Q: The target is an ABC transporter related protein from Actinomycetes.

Target sequence: MAEDAAGAALEVRGLTAGYGSLAVIHDVSFSVGRGEIVGLLGRNGAGKTTTLMAIAGFLGRYGGEVRVDGTPLVGPAYRRSRGQVGIVLEGRSTFPSLTVRQNLQLAGAPVDEAVELFPELRTKLPLKAGVLSGGEQQMLALARTVGRHPTVLLIDELSFGLAPAVSERILERLRAVATALSAGVVLVEQHIHFAASFVDRALIMNEGLVRAEIPAAELAARESEIERLYLGGVDEAA

Starting minibinder sequence: MLEELSREELEELIREALEERPEVEDPFFLLYLVQIIVGEKIRERGKKPPKNAEDIVLEYMAERLKEALDEWEERERR

Computed backbone of the complex, before any changes:
Amino acid sequence: MAEDAAGAALEVRGLTAGYGSLAVIHDVSFSVGRGEIVGLLGRNGAGKTTTLMAIAGFLGRYGGEVRVDGTPLVGPAYRRSRGQVGIVLEGRSTFPSLTVRQNLQLAGAPVDEAVELFPELRTKLPLKAGVLSGGEQQMLALARTVGRHPTVLLIDELSFGLAPAVSERILERLRAVATALSAGVVLVEQHIHFAASFVDRALIMNEGLVRAEIPAAELAARESEIERLYLGGVDEAA
Amino acid sequence: MLEELSREELEELIREALEERPEVEDPFFLLYLVQIIVGEKIRERGKKPPKNAEDIVLEYMAERLKEALDEWEERERR
């Protein structure tokens, strides 16, 4: 009996992946609904970025399946699939020596649509991306993803290093993008309190495994449990 | 002690990576893929990347992509 996946933007089923012969994530399973933001939380080295890279197709999958909009992503051809995947990585999401307009054009993002979603960029179109503030650079990274109308967005630490008010504005834009595109979003973050304000639910990763799935409303109340999951059963007083 | 790869050597590796992957349509996916391939090639040579390797890759790719954008903009004006 096939499961009803009509509402899911992304399904990850038993995903095992890594680098060369070294598996880094093991039997990772979860789904993301349309317009839903799912946080992927854990310490550095928990397998968060590896999970995004495997879903996006930058790493070979040793096992498991990834479906976007109900269609399996297979081989090199999934770069051309109808269930498009957008990815935003910290610090590598734009070309600093090209203008804001040029970055949008490269992404296939109609400039008028991008600046309607991200009005802060309108006056910046002729400027090189490298001269933007950190917050503006992250808004550009989001703006360019809308250009291909992705079904799934994979985002690695979008707000890292930004002032709280700037981070909040950027994540409000992420919510707006997810809603406007009916996109499923996987948002990699480290900080529980930050994630609790912006995701619909969270998956806690440790040592390449998903250890728990927790609704956003419960994240603050279960912080001690989550911190223990981050450590993986090795207690160390710090 | 690993020797640092020169800028010229890095640019050649970037060129090689781009030639190996001519069918990637999304420039931002291509950027990530090129960085992965170049990193592997540096490691295979027993060297380490220059300190500003990421900037060099970004500049190299931006130059190639800018030429395509300039041609597109000229056609749009006609």
């Amino acid at each position: 009996m096939a499961e009803d996946a009509a509402g899911a933007a992304l399904e990850v089923r038993g995903l095992t992946a890594g680098y060369g012969s070294l598996a880094v994530i093991h039997d990772v399973s979860f789904s993301v609904g349309r317009g839903e933001i799912v946080g992927l939380l854990g310490r550095n080295g928990a397998g968060k970025t590896t999970t995004l890279m495997a879903i996006a197709g930058f790493l070979g999958r040793y096992g498991g399946e990834v479906r976007v909009d109900g269609t399996p992503l297979v081989g090199p051809a999934y770069r051309r699939s109808r269930g498009q995947v957008g990815i935003v990585l910290e610090g590598r999401s734009t070309f600093p020596s090209l203008t804001v307009r040029q970055n949008l054009q490269l992404a296939g993002a109609p400039v008028d649509e991008a600046v309607e979603l991200f009005p802060e960029l309108r006056t910046k179109l002729p400027l090189k991306a490298g001269v933007l503030s950190g917050g503006e650079q992250q808004m550009l990274a989001l703006a360019r993803t809308v250009g291909r109308h992705p079904t799934v967005l994979l985002i690695d630490e979008l707000s890292f290093g930004l002032a709280p008010a700037v981070s909040e504005r950027i994540l409000e834009r992420l919510r707006a993008v997810a809603t406007a595109l009916s996109a499923g979003v996987v948002l990699v973050e480290q900080h529980i309190h930050f994630a609790a304000s912006f995701v619909d639910r969270a998956l806690i990763m440790n040592e390449g495994l998903v250890r728990a799935e927790i609704p956003a409303a419960e994240l603050a109340a279960r912080e001690s449990e989550i911190e223990r999951l981050y450590l993986g059963g090795v207690d160390e007083a710090a | 002690m690993l020797e640092e790869l020169s800028r010229e050597e890095l640019e050649e590796l970037i060129r090689e990576a781009l030639e190996e992957r001519p069918e990637v349509e999304d420039p931002f996916f291509l950027l990530y893929l090129v960085q992965i391939i170049v990193g592997e090639k540096i490691r295979e040579r027993g060297k380490k990347p220059p300190k500003n390797a990421e900037d060099i890759v970004l500049e190299y790719m931006a130059e190639r992509l800018k030429e395509a954008l300039d041609e597109w903009e000229e056609r749009e004006r006609r």

A: All structures and binding changes here are computed rather than measured, and reflect how a structure prediction model rates each variant's interface.

Q: Binder F28, in helix 2, sits among target S93, F95, N103, L106, A107 and R144, while binder E59 has no steady contact. Is F28W/E59M predicted to improve or spoil binding?

A: To spoil it badly, leaving no reliable placement on the target. Tryptophan may be too bulky for that site, though E59M could contribute.

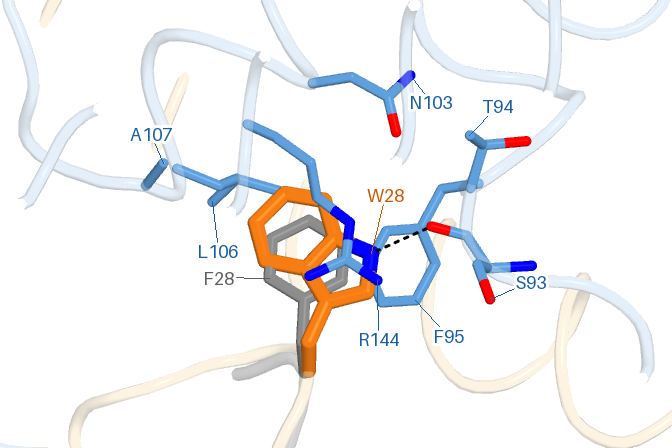
F28W beside target F95, N103 and L106, with the old side chain gray, the new one orange and target residues blue. Only one of the repeated predictions is pictured each time, with dashes for its possible hydrogen bonds; the text goes by what most predictions agree on, which may be fewer bonds.

Q: V24A/F28T/Y32F/A62S also changes F28. Binder Y32 lies against target F58, I87 and L89, hydrogen-bonding to R144 and the L89 backbone. Binder A62 meets target F95 and L98, and V24 has no steady partner. Is the predicted effect on affinity positive, negative or null?

A: Strongly negative, with no dependable complex. Losing both the ring at 28 and the hydroxyl at 32 plausibly removes two anchors.

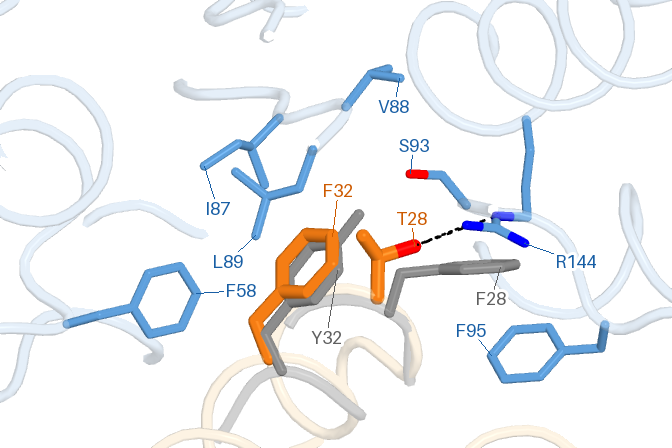
Y32F and F28T near target F58, L89, F95 and R144.

Q: In helix 3, binder E54 touches target R92, L69 touches Q102 and L106, and E73 grazes Q105. Loop residue E23 has no steady contact. Is E23W/E54W/L69Q/E73T expected to hold on as well as the parent?

A: No, far less well, and its position is uncertain. Polar glutamine may cover target L106 poorly, but any of the four mutations could matter.

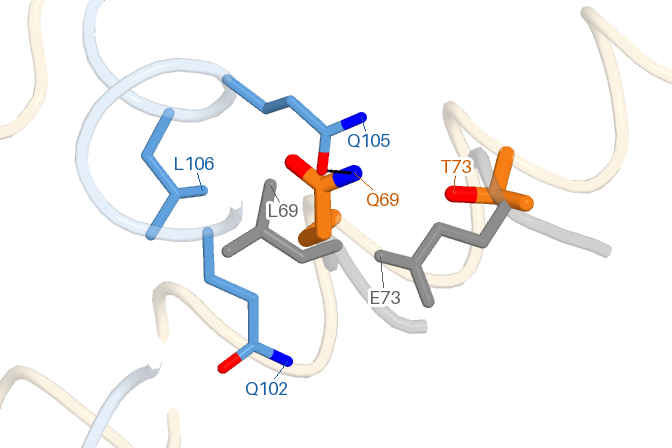
L69Q and E73T near target Q102, Q105 and L106.

Q: Binder L31 rests on target F95, I36 rests on M53 and F58, and D26 brushes R148. Does D26S/L31Y/I36L/E59P make the modelled binder stick better?

A: No, predicted binding is much worse, without a credible arrangement. Proline could disrupt helix 3, and tyrosine could crowd target F95.

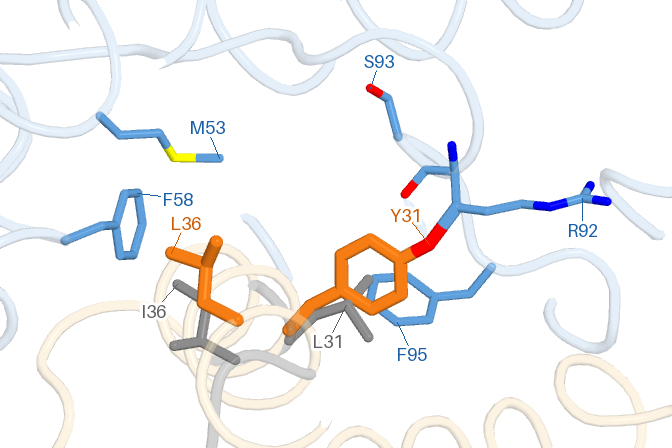
I36L and L31Y near target M53, F58 and F95.

Q: D26S/Y32L/L69Y replaces binder residues next to target R148, L89 and L106, respectively. Which way does predicted binding move?

A: Sharply downward, again with no trustworthy placement. Leucine cannot supply Y32's side-chain hydrogen bonds, a likely but unisolated cause.

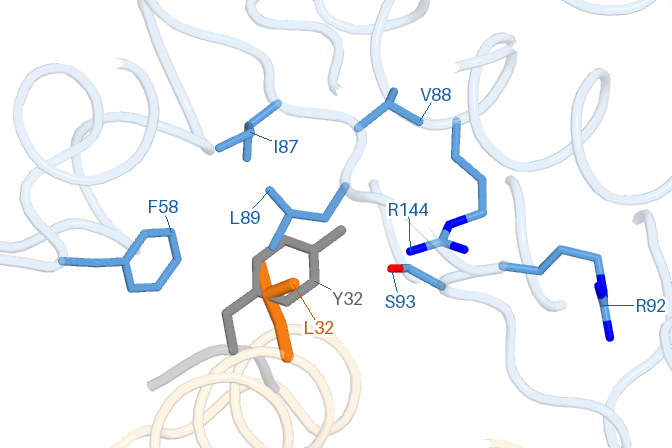
Y32L near target F58, I87, L89 and R144.

Q: Binder P27 touches target L106, L58 touches F95 and P96, and K66 touches L98. Does P27S/L58W/E59Q/K66W tend to improve or spoil predicted binding?

A: It tends to spoil it. Binder S27 hydrogen-bonds to the target L106 backbone, W58 spreads over R92 through F95, and W66 reaches Q102 and Q105. However, binder L69 trades Q102 for Q105 and W72 loses Q105, so the added bulk may displace helix 3.

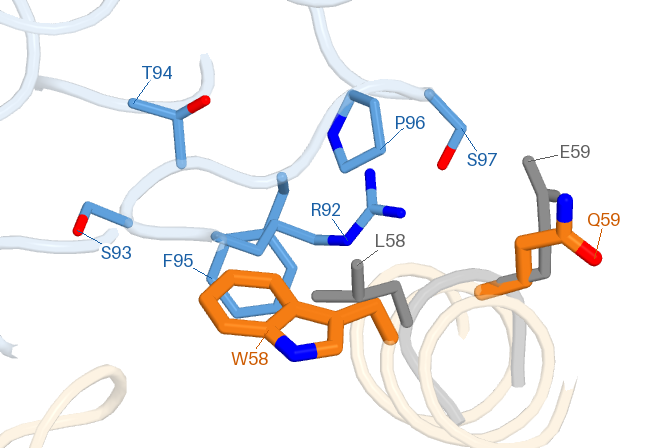
L58W and E59Q beside target R92 through S97.

Q: Binder F29 contacts target F58 and I87, and binder L58 lies on F95 and P96. Is the computed effect of F29W/L58T positive, negative or null?

A: Positive, and this becomes the parent. W29 keeps both partners and adds target A56, S81 and V85, suggesting that the larger ring fills spare room in a mostly hydrophobic patch. Binder T58 retains only F95, while E59 gains a hydrogen bond to target S97. Either mutation could be responsible.

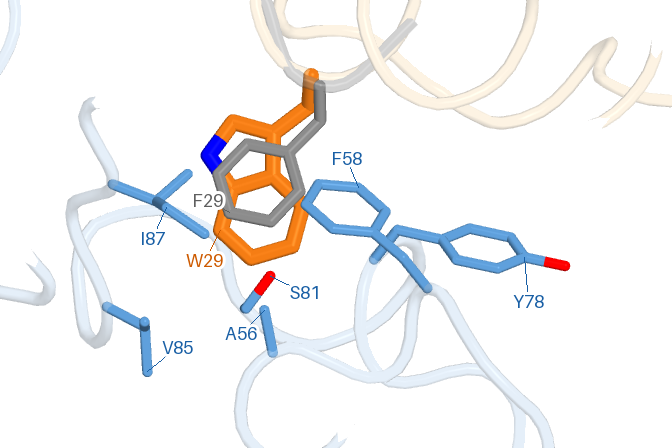
F29W among target A56, F58, S81, V85 and I87.

Q: Binder Y32 now also hydrogen-bonds to target S93, A62 faces F95 and L98, and W72 skims Q105. Is Y32W/A62F/W72Y predicted to hold on as well as before?

A: No, far less well, with no convincing complex. Tryptophan lacks tyrosine's hydroxyl, and phenylalanine may not fit where alanine did.

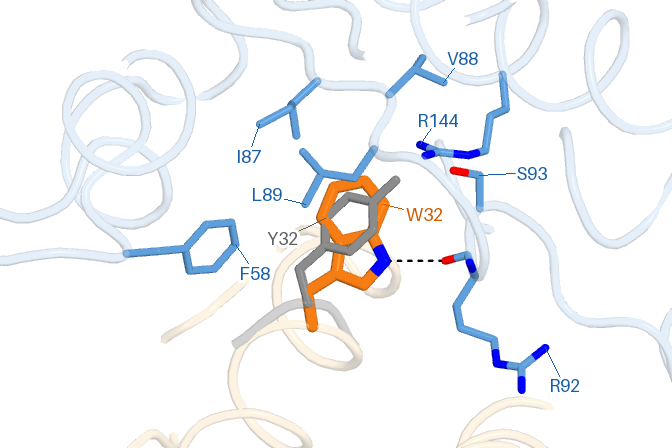
Y32W near target L89, S93 and R144.

Q: Binder F28 lies beside target N103, E59 hydrogen-bonds to S97, and E23 and G39 lack steady partners. Is E23D/F28Y/G39E/E59D expected to stick better?

A: Yes, predicted binding improves, and all four mutations are carried forward. Y28 keeps the ring's nonpolar contacts and hydrogen-bonds to the side chain and backbone of target N103. Binder D23 forms a salt bridge with target R79, D59 only grazes S97, and E39 finds no partner. The new polar pairings may help, though neither is isolated.

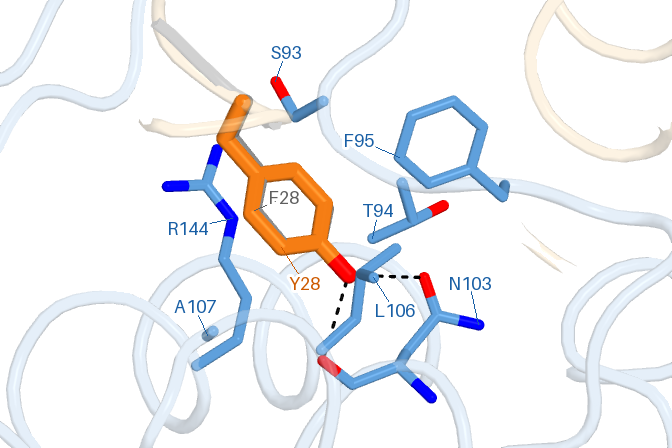
F28Y among target F95, N103, L106 and R144.

Q: Binder E54 now has a salt bridge to target R92, L65 covers F95 and L106, K66 meets L98, and L69 meets Q102. What direction is predicted for E54D/L65M/K66F/L69P?

A: Steeply downward. Binder F66 reaches target L98 and L106, but D54 hardly meets R92, and M65 and P69 have no steady contacts. Proline probably distorts helix 3, loosening its hydrophobic face.

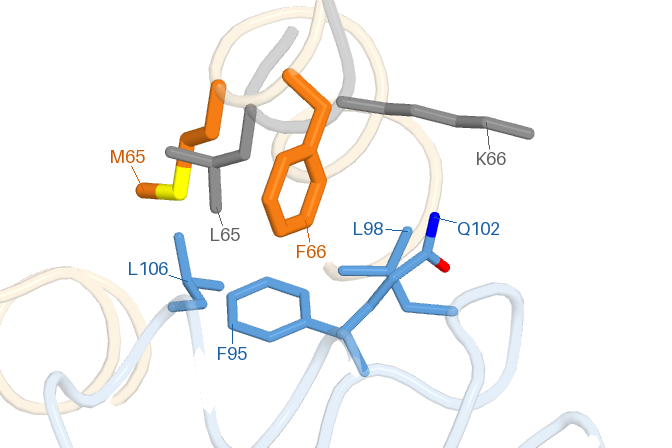
K66F and L65M near target F95, L98 and L106.

Q: Binder Y28 bonds to target N103, E54 pairs with R92, and D26 has no steady contact. Should D26N/Y28F/E54L improve or spoil modelled binding?

A: It seems to do neither, so the parent stays. F28 occupies much the same site without hydrogen bonds, L54 leans on target R92 without a salt bridge, and N26 remains unengaged.

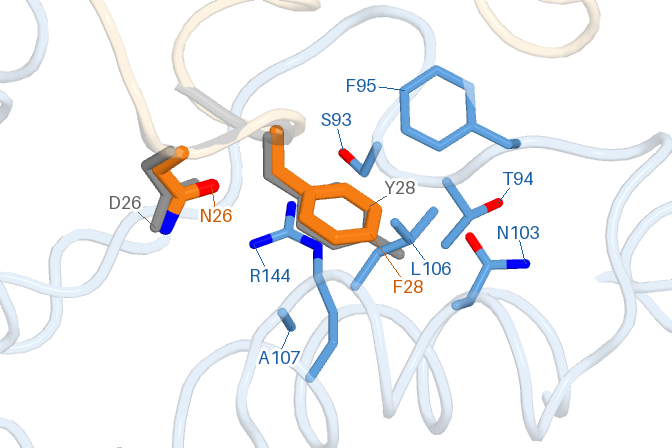
Y28F and D26N near target F95, N103 and L106.

Q: Y28F/E54L changes just the partners of target N103 and R92. Is its predicted effect positive, negative or null?

A: Essentially null, so D26N made little difference. F28 and L54 sit much as they did in that variant, and binder K66 loses target L98. The ring at 28 seems more important than its hydroxyl, although the two mutations might offset each other.

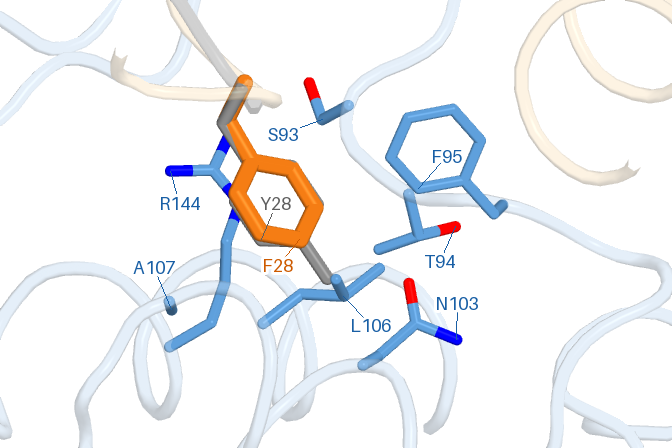
Y28F among target F95, N103, L106 and A107.

Q: P22A/E54L/I56V changes R92's salt-bridge partner and two binder residues without steady target contacts. Is it expected to hold on as well as the parent?

A: Yes, and even better, making it the new parent. L54 lies against target R92, perhaps along arginine's nonpolar stem, and binder M61 gains target F95. A22 and V56 still have no partners, so the contacts leave the source of the gain unclear.

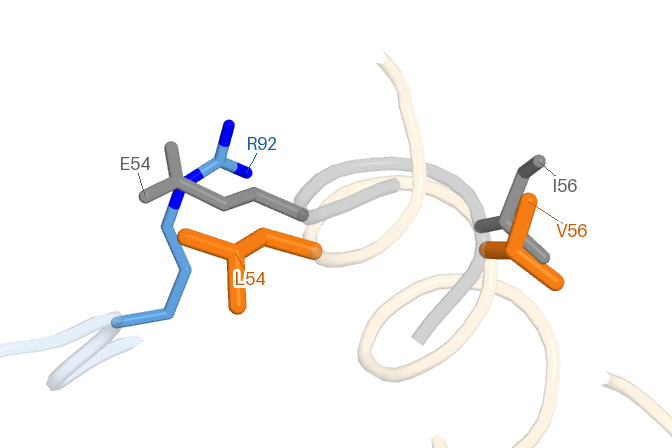
E54L and I56V with target R92.

Q: Binder Y28 bonds to target N103, W29 now spans A56, F58, A77, Y78, V85 and I87, and I36 covers M53 and F58. K48 has no steady contact. Does Y28L/W29F/I36Q/K48E stick better in the prediction?

A: No, much worse. L28 keeps only target S93, F29 meets just F58, Y78 and S81, and Q36 scarcely reaches M53. Binder Y32 also loses its bond to R144. Smaller or more polar side chains probably leave these hydrophobic surfaces poorly covered.

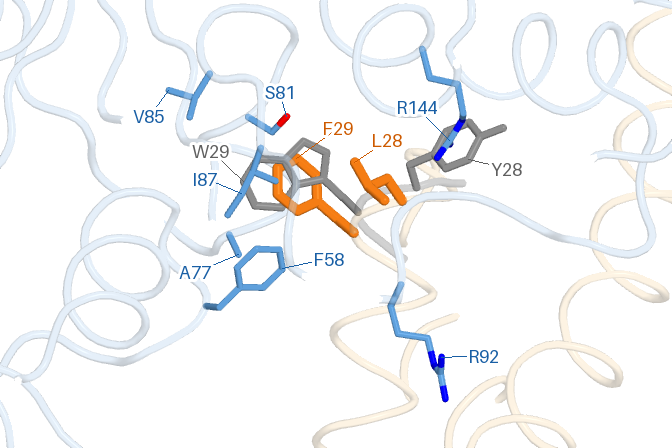
Y28L and W29F near target F58, S81, I87 and R144.

Q: Binder P27 rests on target L106, and I36 on M53 and F58. Which way does computed binding go with P27F/I36V?

A: Downward. F27 still meets only L106, while V36 keeps M53 but loses F58. Valine may be too short, or proline may have helped shape the start of helix 2.

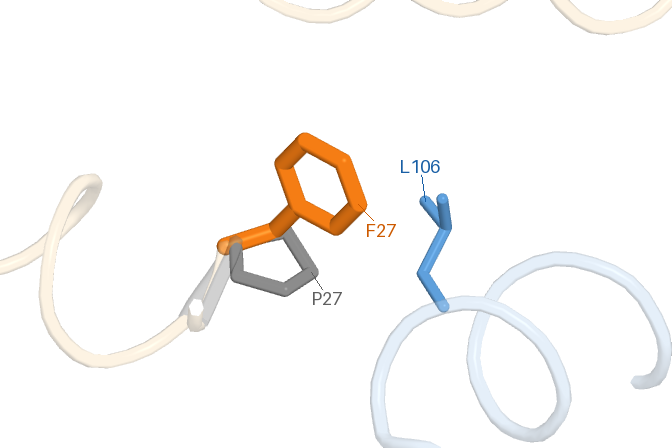
P27F beside target L106.

Q: Y28T/W29E/L31E/Y32F changes the binder's three aromatic contacts around target N103, F58 and L89, plus L31, which touches S93 and F95. Is it predicted to improve or spoil binding?

A: To spoil it severely, with no reliable placement. Putting charges against hydrophobic surfaces is probably costly, on top of losing the ring at 28 and the hydroxyl at 32.

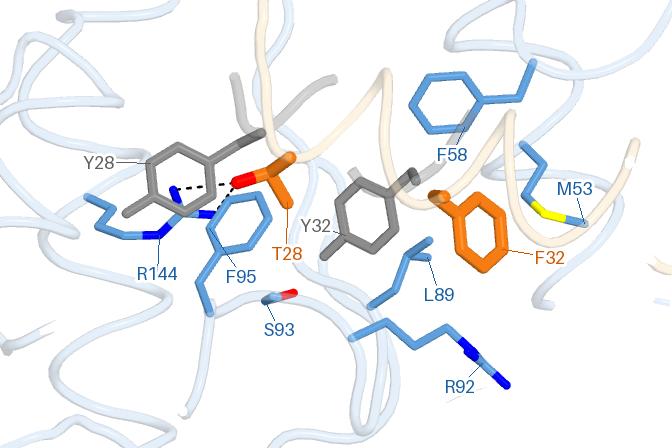
Y32F and Y28T near target F58, L89, F95 and R144.

Q: Binder Y28 fills the site between target F95, N103 and R144, whereas E73 only skims Q102 and Q105. Is the expected effect of Y28S/E73Q positive, negative or null?

A: Negative. S28 contacts only target A107, including a backbone-to-backbone hydrogen bond, and Q73 remains marginal. Binder D26 gains a salt bridge to R148, but V24, P27 and Y32 lose Y78, L106 and F58, respectively. The missing ring is the likelier cause.

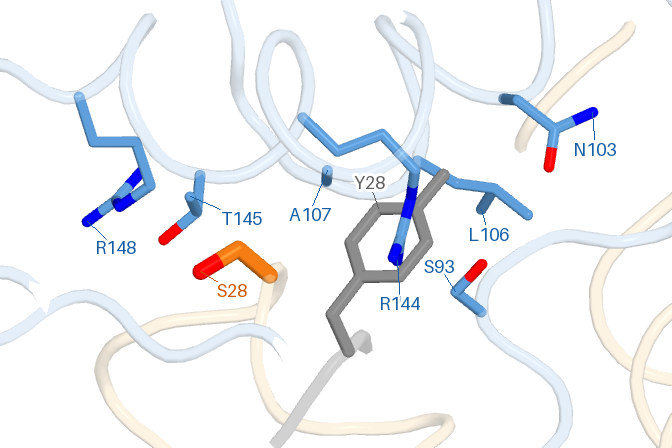
Y28S near target N103, A107 and R144.

Q: Alongside N103's partner Y28, Y28T/L33F/A62E/L69K changes binder L33 on target F58 and Y78, A62 on L98, and L69 on Q102 and L106. Is it predicted to hold on as well?

A: No, far less well. T28 touches only target R144, F33 loses Y78, and K69 loses L106. E62 meets F95 and hydrogen-bonds to S97, but binder Y32 loses its bonds to S93 and R144. The new polar contacts apparently cannot replace the lost anchoring.

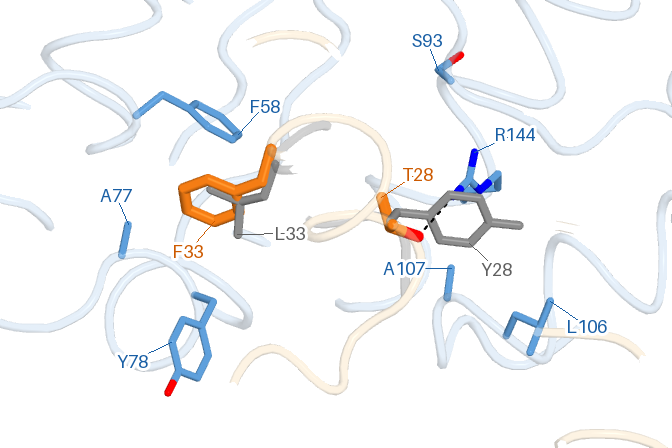
Y28T and L33F near target F58, Y78 and R144.

Q: Which design comes out best overall?

A: The one carrying P22A/E23D/F28Y/W at 29 in place of F, together with G39E/E54L/I56V/L58T/E59D. It has a confidently modelled interface and far better predicted binding than the start.

Final sequence: MLEELSREELEELIREALEERADVEDPYWLLYLVQIIVEEKIRERGKKPPKNALDVVTDYMAERLKEALDEWEERERR

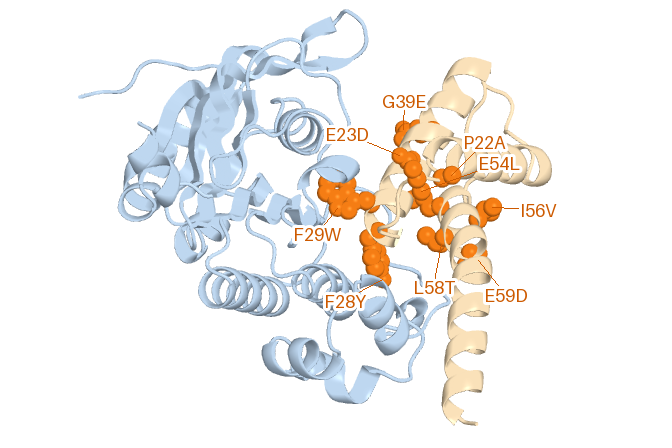
The final complex, with the target pale blue, the binder pale orange and side chains that differ from the start as orange spheres.

Q: What does this target want from a binder?

A: The predictions favor three aromatic anchors on helix 2: tyrosine or phenylalanine at 28 between target F95, N103 and L106, tryptophan at 29 against F58, V85 and I87, and tyrosine at 32 bonding to S93, R144 and the L89 backbone.

Around these, they favor hydrophobic binder residues: L31, M61 and L65 on target F95, L33 and I36 on F58, P27 and L69 on L106, and a small A62 by L98. At the edges, binder D23 pairs with target R79 and D55 with R92, while position 54 accepts glutamate or leucine.

They argue against shrinking or greatly enlarging residue 28, replacing Y32, putting charges on the hydrophobic face, and adding proline or several bulky rings to helix 3. Because the mutations came in groups, each single-position preference remains an inference.